Minibinder substitutions against a Cytophagales carboxypeptidase-like regulatory domain-containing protein

Target sequence: MKHGFLLIFSLLTLTTYCQTGNIRGHITNSDKESDLKYVTIYLAHGDTLVKNKGAIPDSSGNFIIDDIPLGQYSLRVQQLGFRDFVLDSLTISNATILTLNLNYPPPCDKRLAKNEKPKCIGGHTDNIIPISYGLPFKRTLRKAKRGKVFLAGCIITRCDPRFYCKLHKRQLQYEN

Starting minibinder: MEINDNDTVSEIAKKVKIVYLNAKERGGKFTKEEFEVAAKGLQMLSLYPAGSDMTYKEFKKKI

All structures, and every gain, loss or tie in binding, were computed rather than measured.

Round 1. Relative to the starting design, the first template, F30E made the minibinder a poorer predicted binder. In a binder loop, F30 had rested against target L80 and I155. The glutamate variant could not be placed reliably, perhaps because a carboxylate was a poor partner for those hydrocarbon side chains.

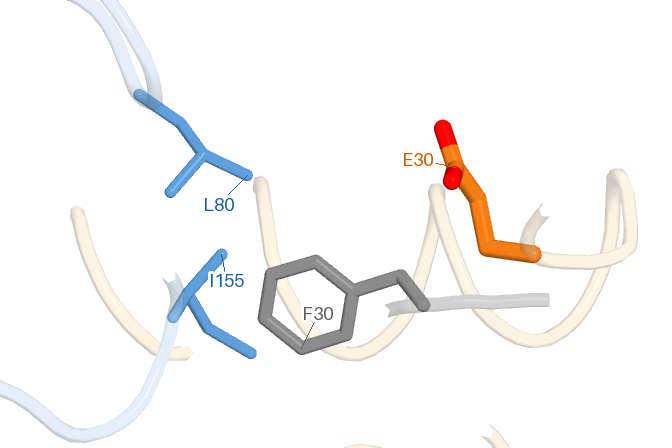
F30E beside target L80 and I155, with the old side chain gray, the new one orange and target residues blue. Each close-up shows one of several predicted models, with close polar atoms joined by dashes; some don't hold up in repeat predictions, and the text doesn't count them.

Round 2. E36M was predicted to be unfavorable. On binder helix 2, E36 had both touched target Y38 and hydrogen-bonded to it. Methionine offered bulk without the carboxylate, but its binding mode was too uncertain to establish the cause.

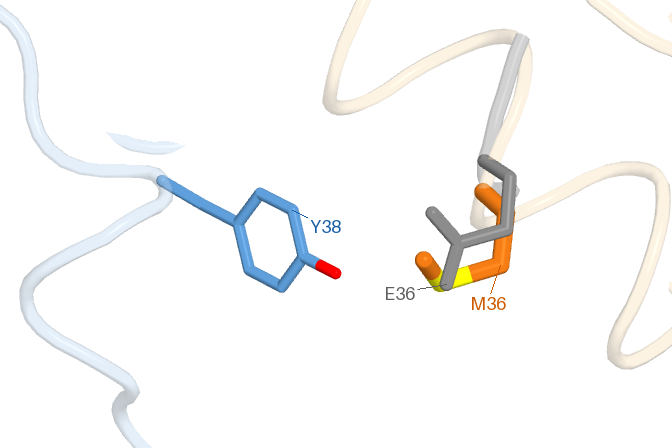
E36M beside target Y38.

Round 3. With F35Y, the binder's modelled hold on the target became tighter. This helix 2 ring kept its contacts with target Y38 and L80 and added a hydrogen bond to the L80 backbone. The new hydroxyl probably explained the gain, which came even though binder E36 lost its hydrogen bond to target Y38. The variant became the template.

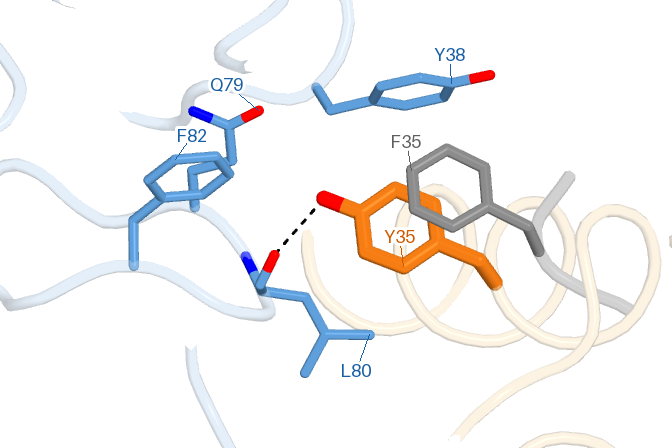
F35Y among target Y38, Q79, L80 and F82.

Round 4. Once L47N was in the sequence, predicted affinity was lower. On binder helix 2, L47 had lain against target T40 and G54. Asparagine gave no dependable model of the complex; a small polar amide may have replaced that nonpolar contact poorly.

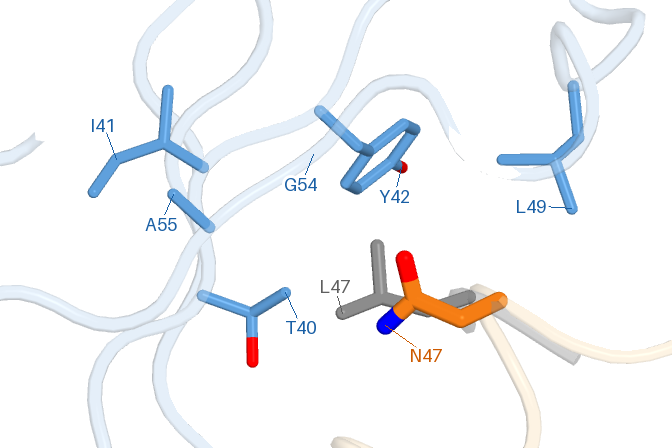
L47N laid onto the earlier design's pose, near target T40, Y42 and G54.

Round 5. Evaluation of Y35K suggested much poorer binding. It removed the binder ring that met target Y38 and L80, along with the hydroxyl available to the L80 backbone. A flexible, charged chain presumably supplied neither function, although its placement remained unresolved.

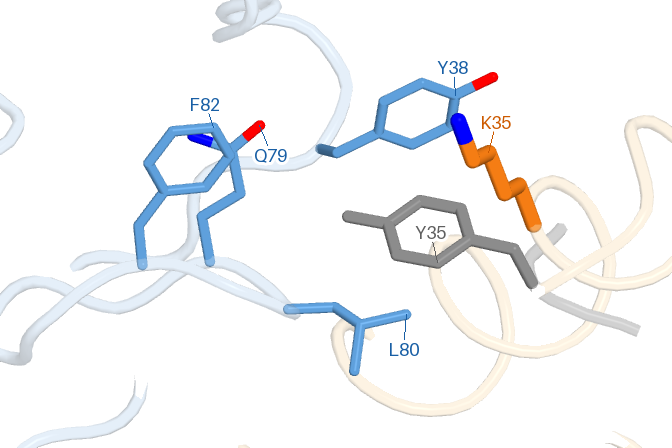
Y35K among target Y38, Q79, L80 and F82.

Round 6. Relative to the template, Y35R produced a poorer predicted binder, with no trustworthy bound arrangement. Arginine has a flat end group and can donate hydrogen bonds, yet it apparently could not stand in for tyrosine against target Y38 and L80.

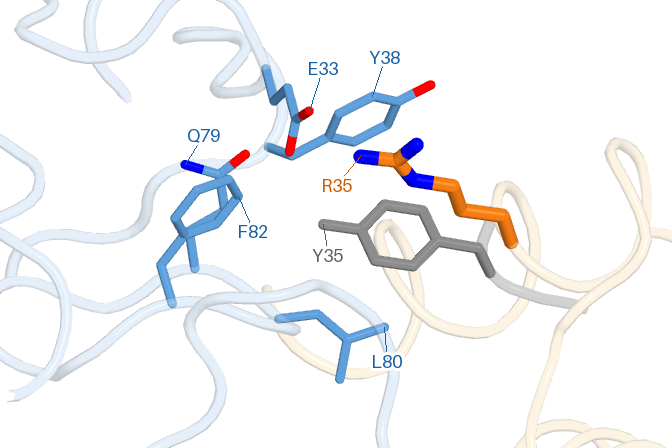
Y35R with target E33, Y38 and L80.

Round 7. Q43L was computed to be strongly unfavorable. From binder helix 2, Q43 had hydrogen-bonded to the backbone of target K37 and V39 while touching Y38 and I56. A leucine side chain cannot form such bonds, a likely reason for the drop, though the variant's own contacts were uncertain.

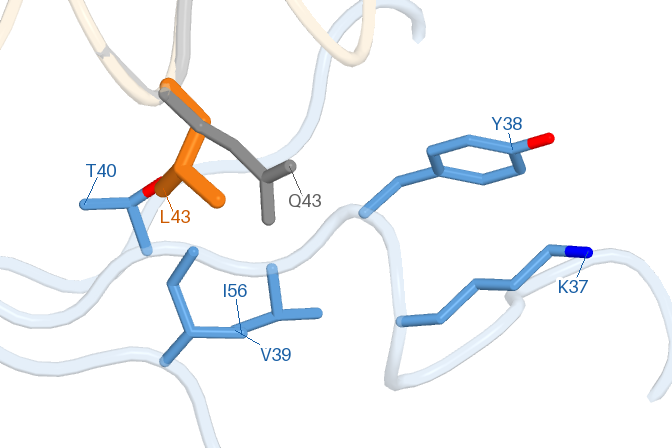
Q43L laid onto the earlier design's pose, near target K37, Y38, V39 and I56.

Round 8. With L47Q, the predicted hold became much looser. No reliable geometry emerged to replace the binder leucine's contacts with target T40 and G54. As with asparagine, an amide seemed ill suited here, and extra reach did not rescue it.

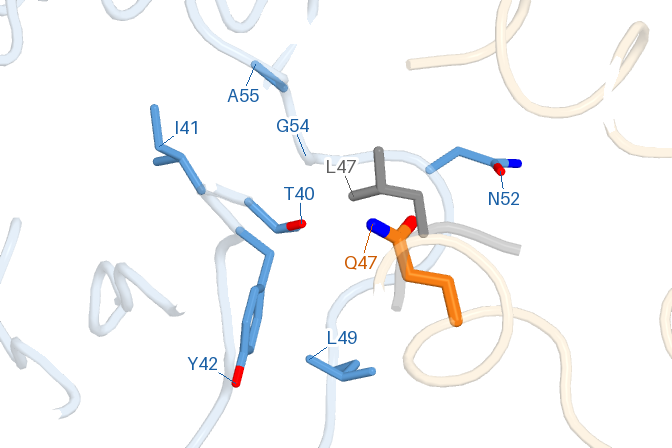
L47Q near target T40, N52, G54 and A55.

Round 9. Once L47Y was introduced, expected affinity was lower and the binder's position was in doubt. The surface at target T40 and G54 had accommodated leucine, but may have had too little room for a long, rigid aromatic side chain.

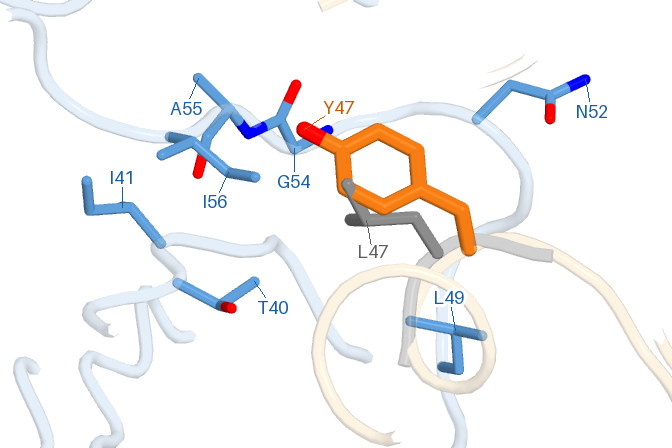
L47Y laid onto the earlier design's pose, near target T40, G54 and I56.

Round 10. Modelling Q43Y suggested far poorer binding and left the complex poorly defined. Tyrosine can hydrogen-bond, but probably could not reproduce the binder glutamine's links to the backbone of target K37 and V39. Together with Q43L, this pointed to a need for the amide's shape and its paired donor and acceptor.

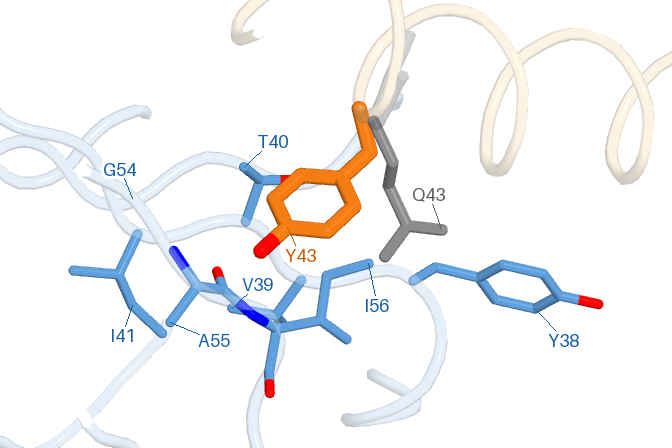
Q43Y laid onto the earlier design's pose, near target Y38, V39 and I56.

Round 11. Compared with the template, F30G gave a poorer predicted binder that could not be positioned with confidence. Glycine removed the ring that had covered target L80 and I155 and may also have loosened the binder loop. Lost hydrophobic contact was the simplest explanation shared with F30E.

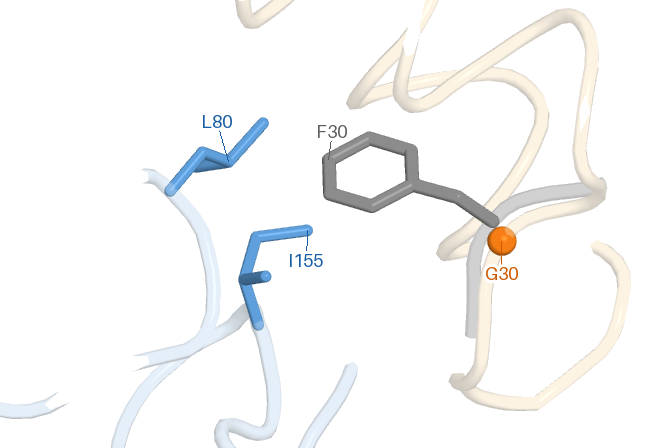
F30G laid onto the earlier design's pose, beside target L80 and I155.

Round 12. L47E was unfavorable in the predictions. It put a charge where the binder's leucine had met target T40 and G54. Stripping water from a carboxylate there was plausibly costly, but no dependable structure was available to show it.

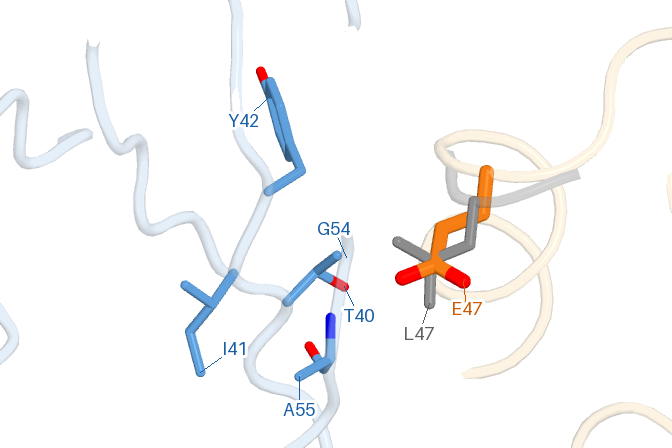
L47E near target T40, Y42, G54 and A55.

Round 13. With L47I, the computed hold became much tighter. Isoleucine retained target T40 and G54, added contacts with N52 and A55, and formed a backbone-to-backbone hydrogen bond with N52. Elsewhere, binder E36 engaged target Y38 with its hydrogen bond restored, binder S46 met target Y42, and binder Y20 left target I155. Branching nearer the backbone may have seated this part of the helix more closely while keeping it nonpolar. F35Y/L47I became the template.

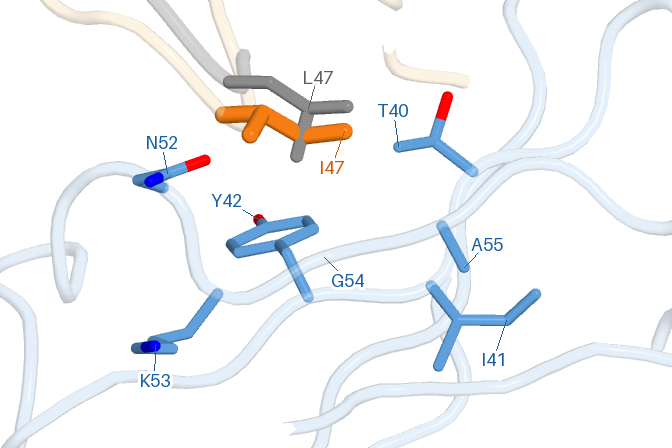
L47I among target T40, N52, G54 and A55.

Round 14. Once I63V was in place, predicted affinity was essentially unchanged. The binder's last residue still reached target I56, so the shorter branched side chain apparently sufficed. Binder Y48 lost contact with target K51 without an evident penalty.

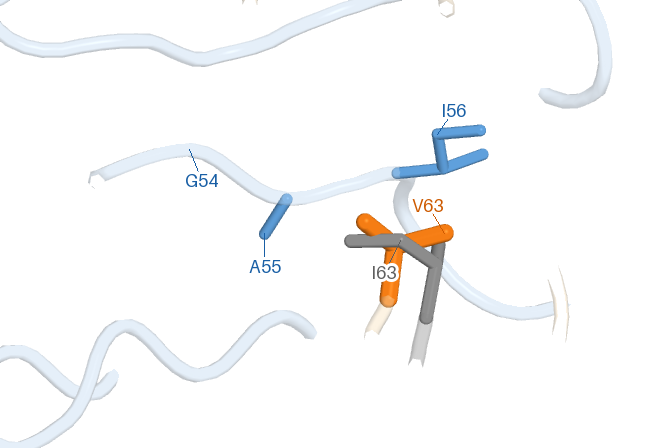
I63V beside target G54, A55 and I56.

Round 15. Assessment of S46A suggested much poorer binding. On binder helix 2, alanine touched target Y42 as serine had, but binder L42 lost target Q78 and binder Y48 lost target K51. The serine hydroxyl may have supported the local fit, although these contacts did not explain so large a drop.

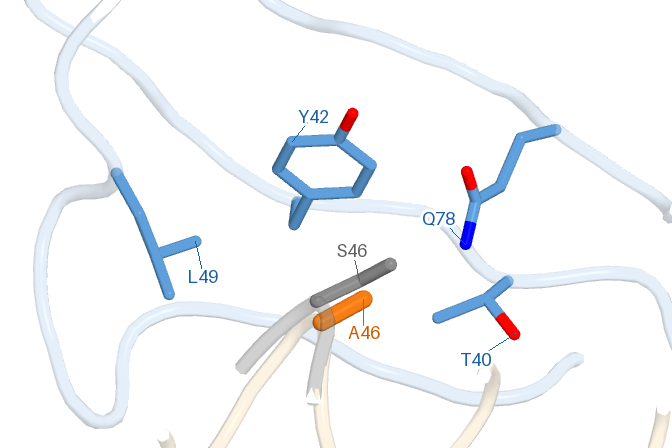
S46A among target T40, Y42, L49 and Q78.

Round 16. Relative to the template, I12T made a roughly equivalent predicted binder and was not carried forward. Neither residue at this helix 1 position engaged the target consistently, which probably accounted for the tolerance. A new contact between binder F30 and target C154 brought no clear benefit.

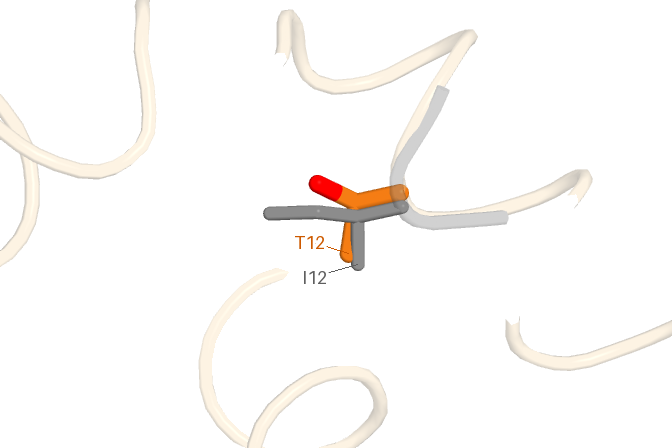
I12T, with no target residue close enough to be drawn.

Round 17. K40V was modelled as unfavorable. On binder helix 2, lysine had leaned against target Y38, whereas valine only grazed it. Binder Y48 also lost its contact with target K51 and its hydrogen bond to target N52, and binder P49 parted from target L49. The shorter side chain may have altered how the helix and the following loop sat.

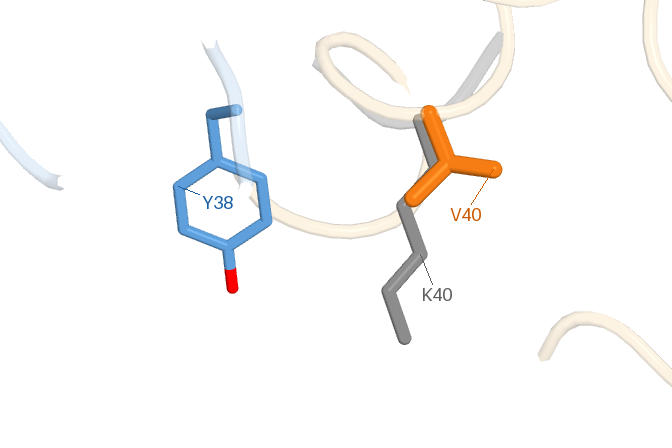
K40V beside target Y38.

Round 18. With S52D, the predicted hold was neither clearly tighter nor looser, and the template stayed. In the binder loop, serine had only brushed target K51, while aspartate formed a salt bridge with it. Competition from water may have offset the attraction.

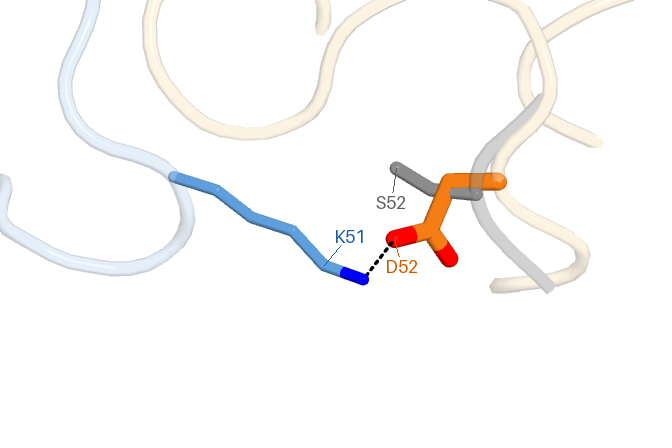
S52D beside target K51.

Round 19. Once L42K was in the sequence, computed affinity was about the same, and the substitution was not kept. On binder helix 2, leucine had contacted target Q78 and L80; lysine retained only L80. Binder Y20 gained target I155, binder G28 made a backbone-to-backbone hydrogen bond with target I156, and binder K24 lost target L135. These shifts may have cancelled out.

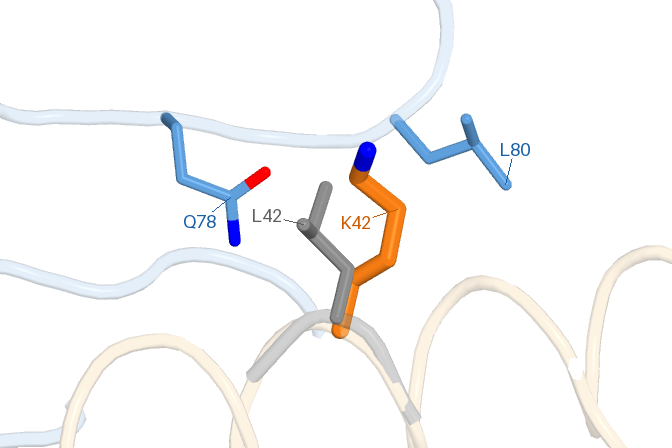
L42K beside target Q78 and L80.

The best design overall was F35Y/L47I, which had a confidently modelled interface and was predicted to bind far better than the start.

Final sequence: MEINDNDTVSEIAKKVKIVYLNAKERGGKFTKEEYEVAAKGLQMLSIYPAGSDMTYKEFKKKI

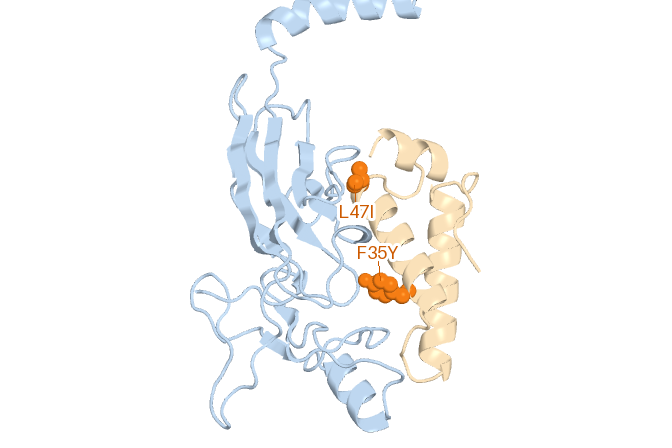
The whole final complex, with the target pale blue, the binder pale orange and the F35Y/L47I side chains as orange spheres.

The predictions favored an interface carried by binder helix 2. They preferred tyrosine at 35, with a ring for target Y38 and L80 and a hydroxyl for the L80 backbone; glutamine at 43 for the backbone of target K37 and V39; and isoleucine at 47 for target T40, N52, G54 and A55. They also favored keeping binder E36 and K40 against target Y38, binder S46 against target Y42, and the binder's aromatic loop residue F30 against target L80 and I156.

Binder positions 12, 42, 52 and 63 each tolerated the one substitution tried, without clear gain. The changes to avoid, on these predictions, were removing the ring at 30 or 35, replacing the amide at 43, putting an amide, acid or tyrosine at 47, and introducing methionine at 36, valine at 40 or alanine at 46.